An exposed stretch of beta sheet poses an awkward chemical problem: a binder has to satisfy backbone hydrogen-bonding groups while fitting around a mix of greasy and charged side chains. The site here was such a surface, on a MATH domain-containing protein from Araneidae. All structures and outcomes were computed rather than measured, with each effect judged by comparing predicted interfaces.

Target sequence: MAYIDDQPLPVEIDGENCHEVEFNFTLLDYHDVETVGYTKEHKIKCRTLKTEWSVWLIFQKQDPDISCIINICRTDVKETTVTASFGLTIHNPVNLEFKEIATFPETEVERNWNFKQTVRPVVPAGNAVLLDGGNLSVKFCLKVAGCH

The starting design, an 88-residue minibinder: MKFESEEELEEIMEEIKEALKENGFEDVVEKLEAKYEKNKAKVSLKDGKEAALFPFNGNPALLFEDENGNKWVLVKEEGKAGFKLVEI

Structure prediction before any mutation:
């Protein structure tokens, strides 16, 4: 049975006009997925506008594929609109192969904004090099701008 | 999803059923079945529509399909008494 192992804390990088947040985890035994979810809430460490975000990634067997349901929400109640983008990348840390499997271009995002997308398949057929011994390393990158 | 005992599964299923009723999904409650075998839980709907009980960062969550084919996740919020329901 596939599962998500111990997860590092999100890493936030403060840029001149933006904040980038990396959410990393490893899905173990990828070919044995039935249903397993990753969720993380993160408060942007901005001096002027601390927006809050909820990231949901649900991996699901949909024979012959494994899919990922993406649900991202801006959860703070602050009325100021920001711009945000995100990317979902899978990679093999041993051979350095990677593939960006979902992107969302920079868009104006108000309070309670919600995004939903399903990626199917997560690992395309013939791309077993993206797996490290049957394990999938996942990186979700959120970029928030216009908050300072 | 793994549980220490059948009693533990029964407790969470009662909580899930109450949350489903509170959110207007009594029809789902009537169809929902849970099976405990070898420390694992499997859930299903009698009508063959999709359902799964799964770990969501260690919290129990139910993914289910309603009569109209819409999919939902009901998840127990960490540190809170209730469940959060989201259409996906």

The first variant carried F56W, on the binder's third strand, where the phenylalanine lay against target G37, Y38, T39, W56 and I58. It ranked far worse than the start. No reliable pose emerged, perhaps because the larger indole could not fit against the sheet.

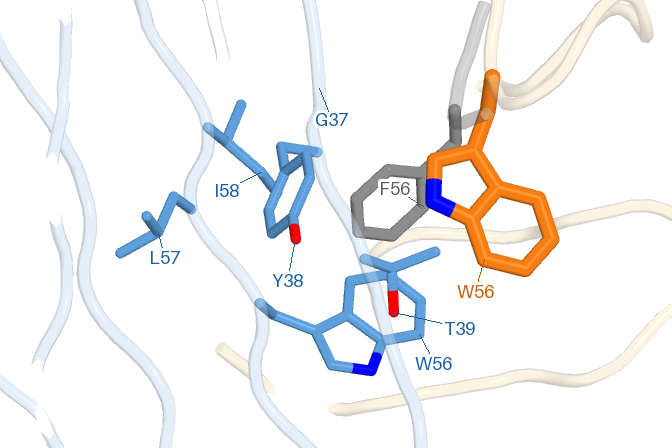
Binder F56W with target G37, Y38, T39, W56 and I58, showing the old side chain in gray, the new one in orange and target residues in blue. The close-ups each come from a single predicted structure, whose polar contacts are dashed; a bond that most other predictions lack is treated as absent in the text.

F56L was tried together with N57E and V86I. Binder N57, in a loop, touched target Y38 and hydrogen-bonded to the backbone of target G37 and T39, while V86 rested on target W56. The ranking stayed about level. L56 no longer reached target I58, E57 only touched target T39, and I86 kept the valine's contact. Opposing effects may have cancelled.

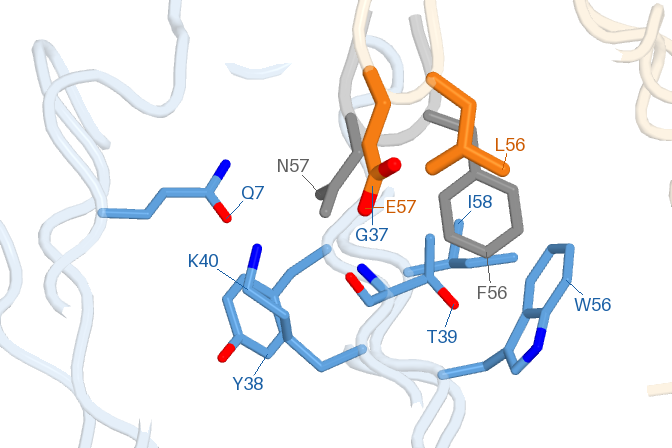
F56L and N57E near target Q7, G37, Y38, T39, W56 and I58.

K42M replaced a second-strand lysine that formed a salt bridge with target E34. This variant ranked much like the start. Methionine found no lasting partner, suggesting that the bridge contributed little.

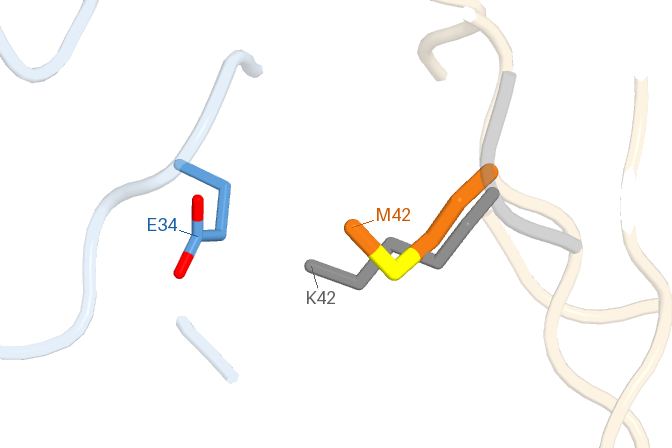
K42M beside target E34.

F56V put a small, branched side chain in place of the ring that reached from target T39 to I58. It ranked better and became the current lead. Valine still touched target G37, T39 and W56, and binder I88 now met target I58. Valine suits beta strands, and its smaller bulk may have let the surfaces settle together.

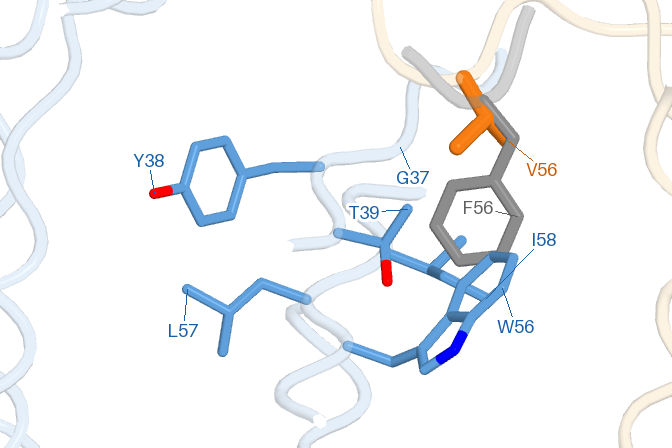
F56V facing target G37, Y38, T39, W56 and I58.

Next came F54R, P55V and V73N. On the third strand, F54 covered target T35, V36 and I58, and P55 made a backbone hydrogen bond with target G37. On the fifth, V73 touched target W56. The combination ranked far worse than the current lead and could not be placed with confidence. Putting charged and polar groups into greasy contacts was a plausible cause, though no single replacement could be blamed.

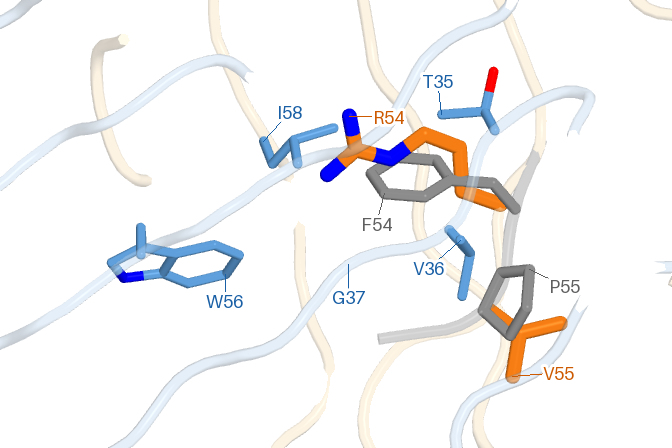
F54R and P55V laid onto the earlier design's pose, with target T35, V36, G37, W56 and I58.

P55K, V56L and N57D changed three consecutive residues that together contacted target G37, T39 and W56. The result ranked worse. K55 only grazed target G37, L56 added target Y38, and D57 hydrogen-bonded to target Q7 and touched T39. The segment's hydrogen bonds to the target backbone were gone, which may have outweighed the new contacts.

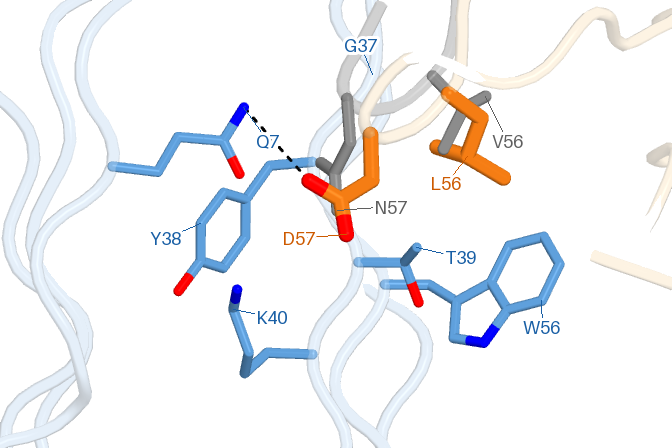
V56L and N57D among target Q7, G37, Y38, T39 and W56.

A52F enlarged a third-strand alanine that just brushed target T35. The ranking hardly moved, and the replacement was not kept. The ring settled on target T35, but binder E50 lost its hydrogen bond to target Q60, possibly an even trade.

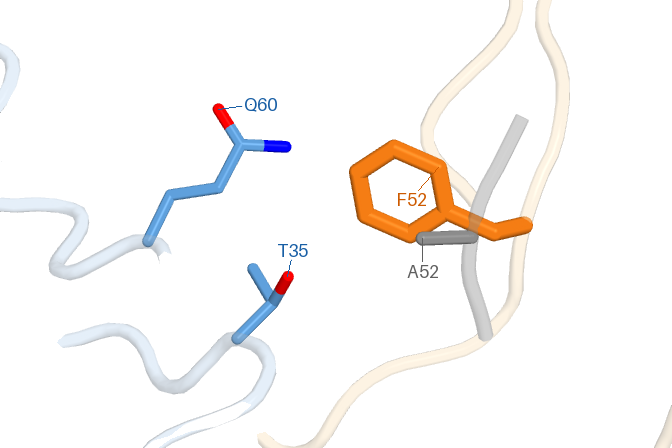
A52F next to target T35 and Q60.

N57Q added one methylene to the loop residue that bonded to the backbone of target G37 and T39. This ranked better, so the current lead now carried F56V and N57Q. Glutamine gave up the bond to target G37, kept the one to T39, touched Y38 and hydrogen-bonded to D6. Its extra reach probably let the neutral amide engage more of the surface.

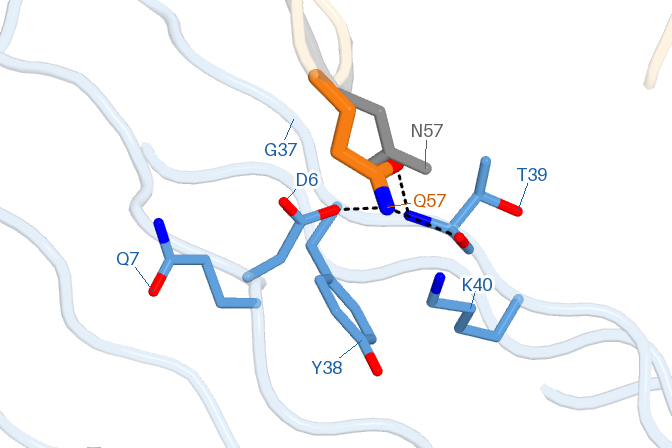
N57Q with target D6, Q7, G37, Y38 and T39.

I88A trimmed the binder's C-terminal residue, which lay on target I69 and N71. The variant ranked far worse. Alanine only skimmed target N71 and K116, and binder Q57 lost hold of target D6. The isoleucine seemed to act as a hydrophobic anchor despite sitting at the end of the chain.

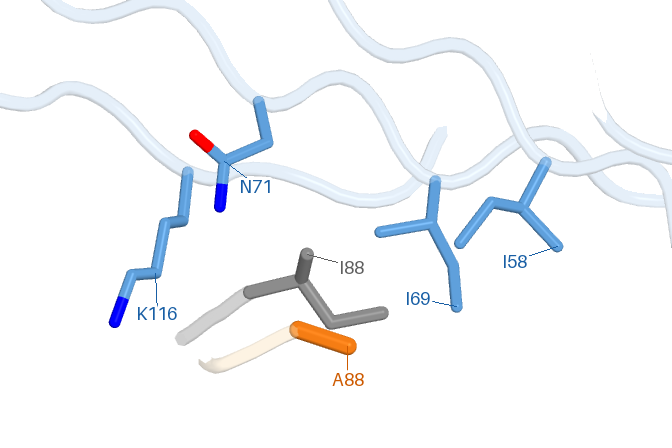
I88A near target I58, I69, N71 and K116.

V56L, this time alone, lengthened the side chain facing target G37, T39 and W56. Leucine ranked worse than valine. It added target Y38, but binder P55 lost its backbone bond to target G37, and F54 came away from target G37 and I58. Extra bulk here probably disturbed the neighbors, consistent with valine also outranking phenylalanine and tryptophan.

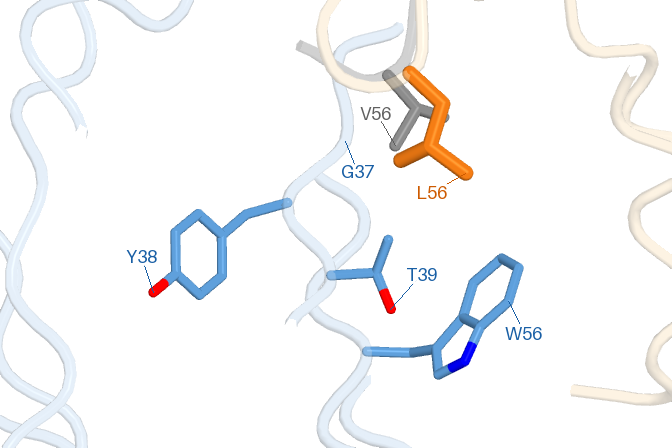
V56L against target G37, Y38, T39 and W56.

Another variant combined E50D, F54V and E87I. E50 hydrogen-bonded to target Q60, F54 covered target T35, V36, G37 and I58, and E87 made a backbone hydrogen bond to target N71 and a salt bridge with target K116. Together they ranked far worse, leaving no trustworthy pose. Both variants that removed F54 had now ended this way, which hinted that the ring mattered, although neither isolated it.

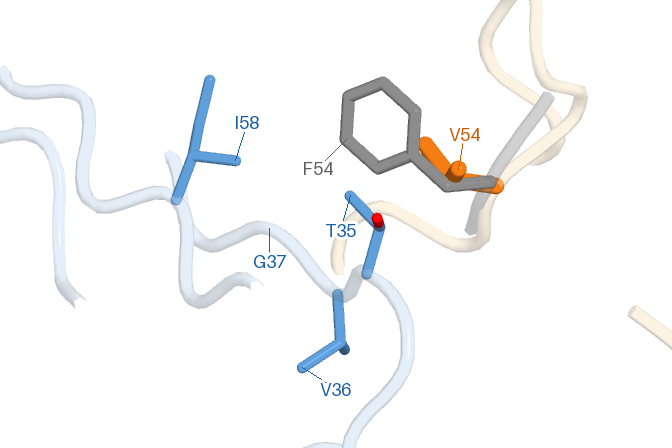
F54V over target T35, V36, G37 and I58.

I88R put a long, charged side chain where isoleucine met target I69 and N71. It ranked far worse. Arginine made only glancing contact with target W56, N71 and K116, and the salt bridges from binder K84 to target E41 and binder E87 to target K116 disappeared. Taken with alanine, this suggested a need for nonpolar bulk, since size alone did not suffice.

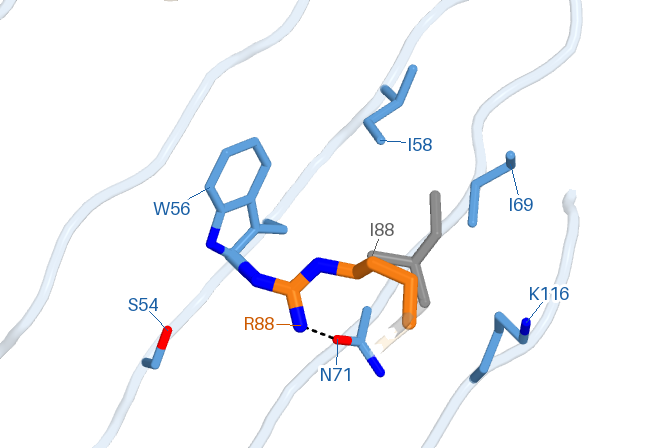
I88R among target W56, I58, I69, N71 and K116.

V73L added a carbon to one of the valines resting on target W56. Modest as the replacement was, the design ranked far worse. Leucine still touched the tryptophan, but contacts vanished elsewhere: binder K2 with target M1, F54 with target G37, and Q57 with target D6. The longer side chain may have shifted how the binder sat.

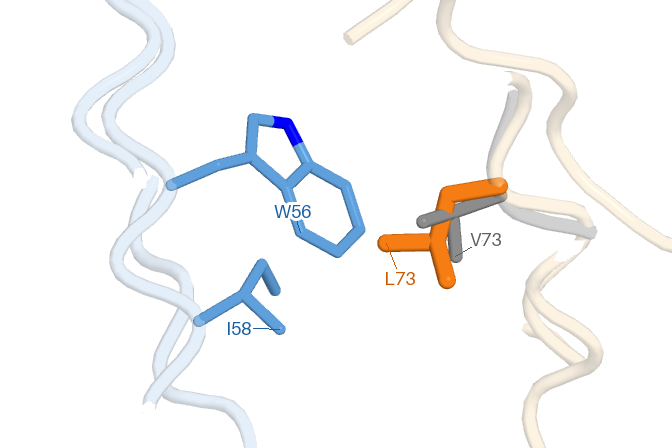
V73L beside target W56 and I58.

N39D placed a charge on a binder loop residue with no persistent target contact. The ranking was essentially unchanged. Aspartate found no partner either, while binder Q57 switched from target D6 to Q7, so that particular hydrogen bond appeared exchangeable.

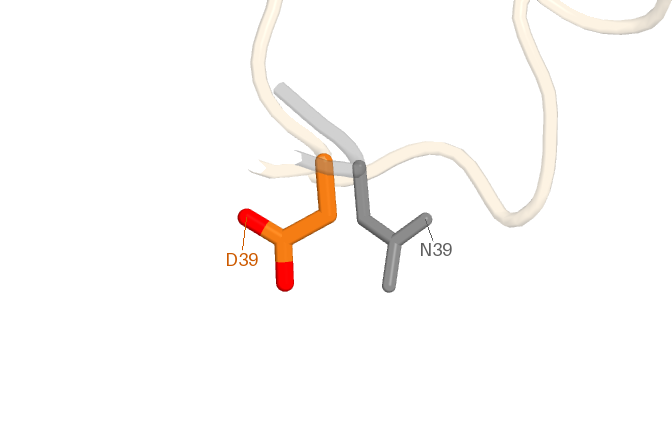
Binder N39D, with no target residue close enough to draw.

D27E lengthened an acidic side chain on the second helix, which did not engage the target at this position. It ranked alongside the current lead. Glutamate made no contact either, as might be expected for a conservative replacement outside the interface.

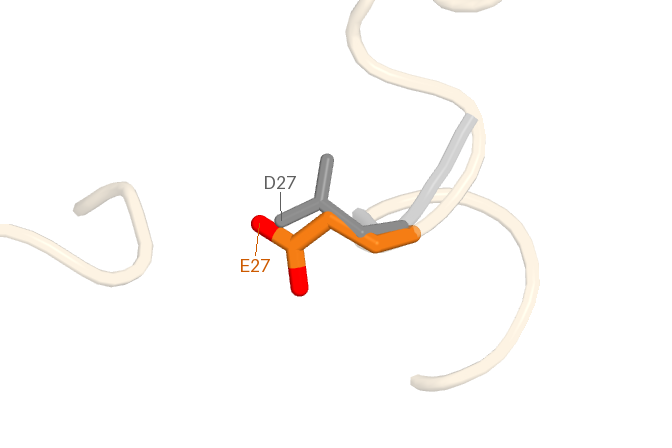
Binder D27E, with no target residue in drawing range.

K42S shortened the second-strand lysine, which had no regular target partner in the current lead. No real difference in rank followed. Serine stayed out of contact, and binder Q57 again let go of target D6 without evident cost. Like N39D and D27E, it was not carried forward.

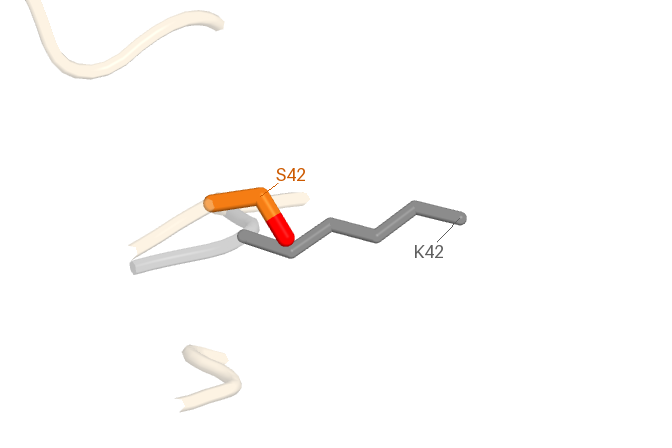
Binder K42S, with no target residue near enough to show.

L63A cut back a fourth-strand leucine that only grazed target Q60. This variant ranked far worse. Alanine made no steady contact, and binder K2, E50 and F54 lost target M1, Q60 and G37, respectively. The leucine's own slight contact could not explain the drop, so it may have supported the binder's fold.

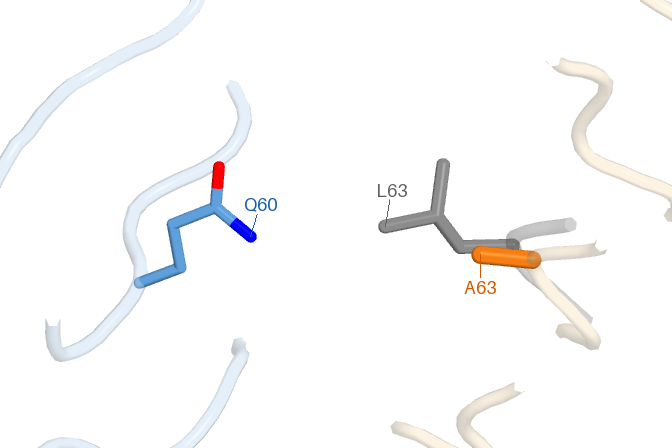
L63A near target Q60.

I12L, A52F and K71D were introduced together. Neither I12, on the first helix, nor K71, on the fifth strand, had a stable target contact, and A52 brushed target T35. The variant ranked better and became the current lead. L12 stayed out of the interface and F52 lightly touched target T35 and Q60. D71 formed a salt bridge with target K116, taking over from binder E87, and I88 gained target W56. Reversing a charge near a target lysine was an appealing explanation, especially as A52F alone had been neutral earlier, but K71D was never tested separately.

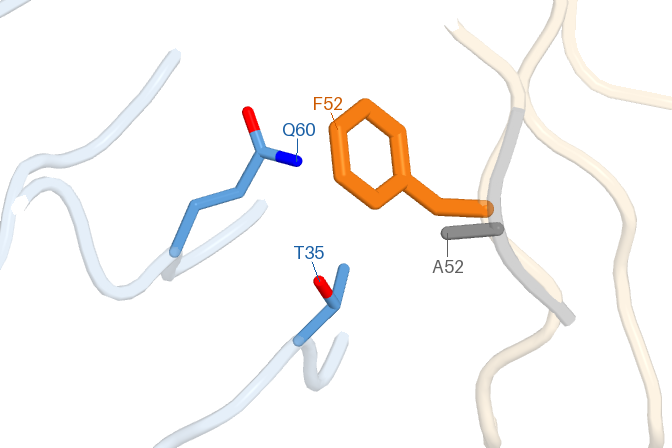
A52F alongside target T35 and Q60.

That design was the best overall. With I12L, A52F, F56V, N57Q and K71D, it ranked far better than the start and had a confidently predicted interface.

Final sequence: MKFESEEELEELMEEIKEALKENGFEDVVEKLEAKYEKNKAKVSLKDGKEAFLFPVQGNPALLFEDENGNDWVLVKEEGKAGFKLVEI

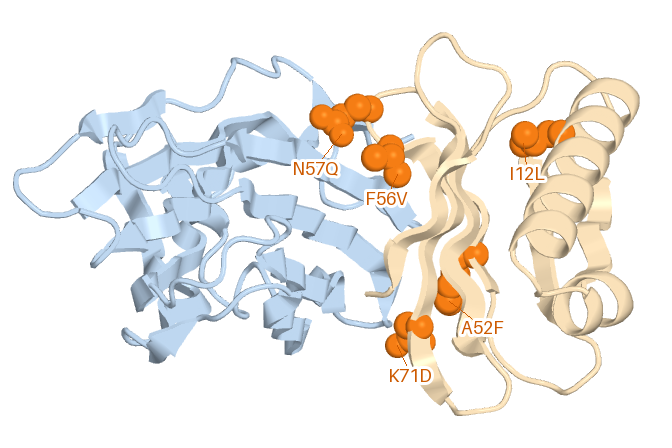
The whole final complex, with the target in pale blue, the binder in pale orange and side chains that differ from the start as orange spheres.

For this target, the predictions favored a binder strand lying closely along target T35 to T39. That meant phenylalanine at binder position 54, a backbone hydrogen bond from P55 to target G37, a compact valine at 56, and glutamine at 57 reaching the backbone of target T39. They also favored covering target W56 with binder valines 73, 75 and 86, keeping a bulky hydrophobic residue at 88, and retaining leucine at 63. Complementary charges accompanied this patch, with binder D71, K84 and K40 facing target K116, E41 and E34, though their individual value was not established.

Binder positions 27, 39 and 42 tolerated the replacements tried. The predictions argued against anything larger than valine at 56 or 73, a small or charged residue at 88, and truncation at 63. They also disfavored the combinations that removed F54.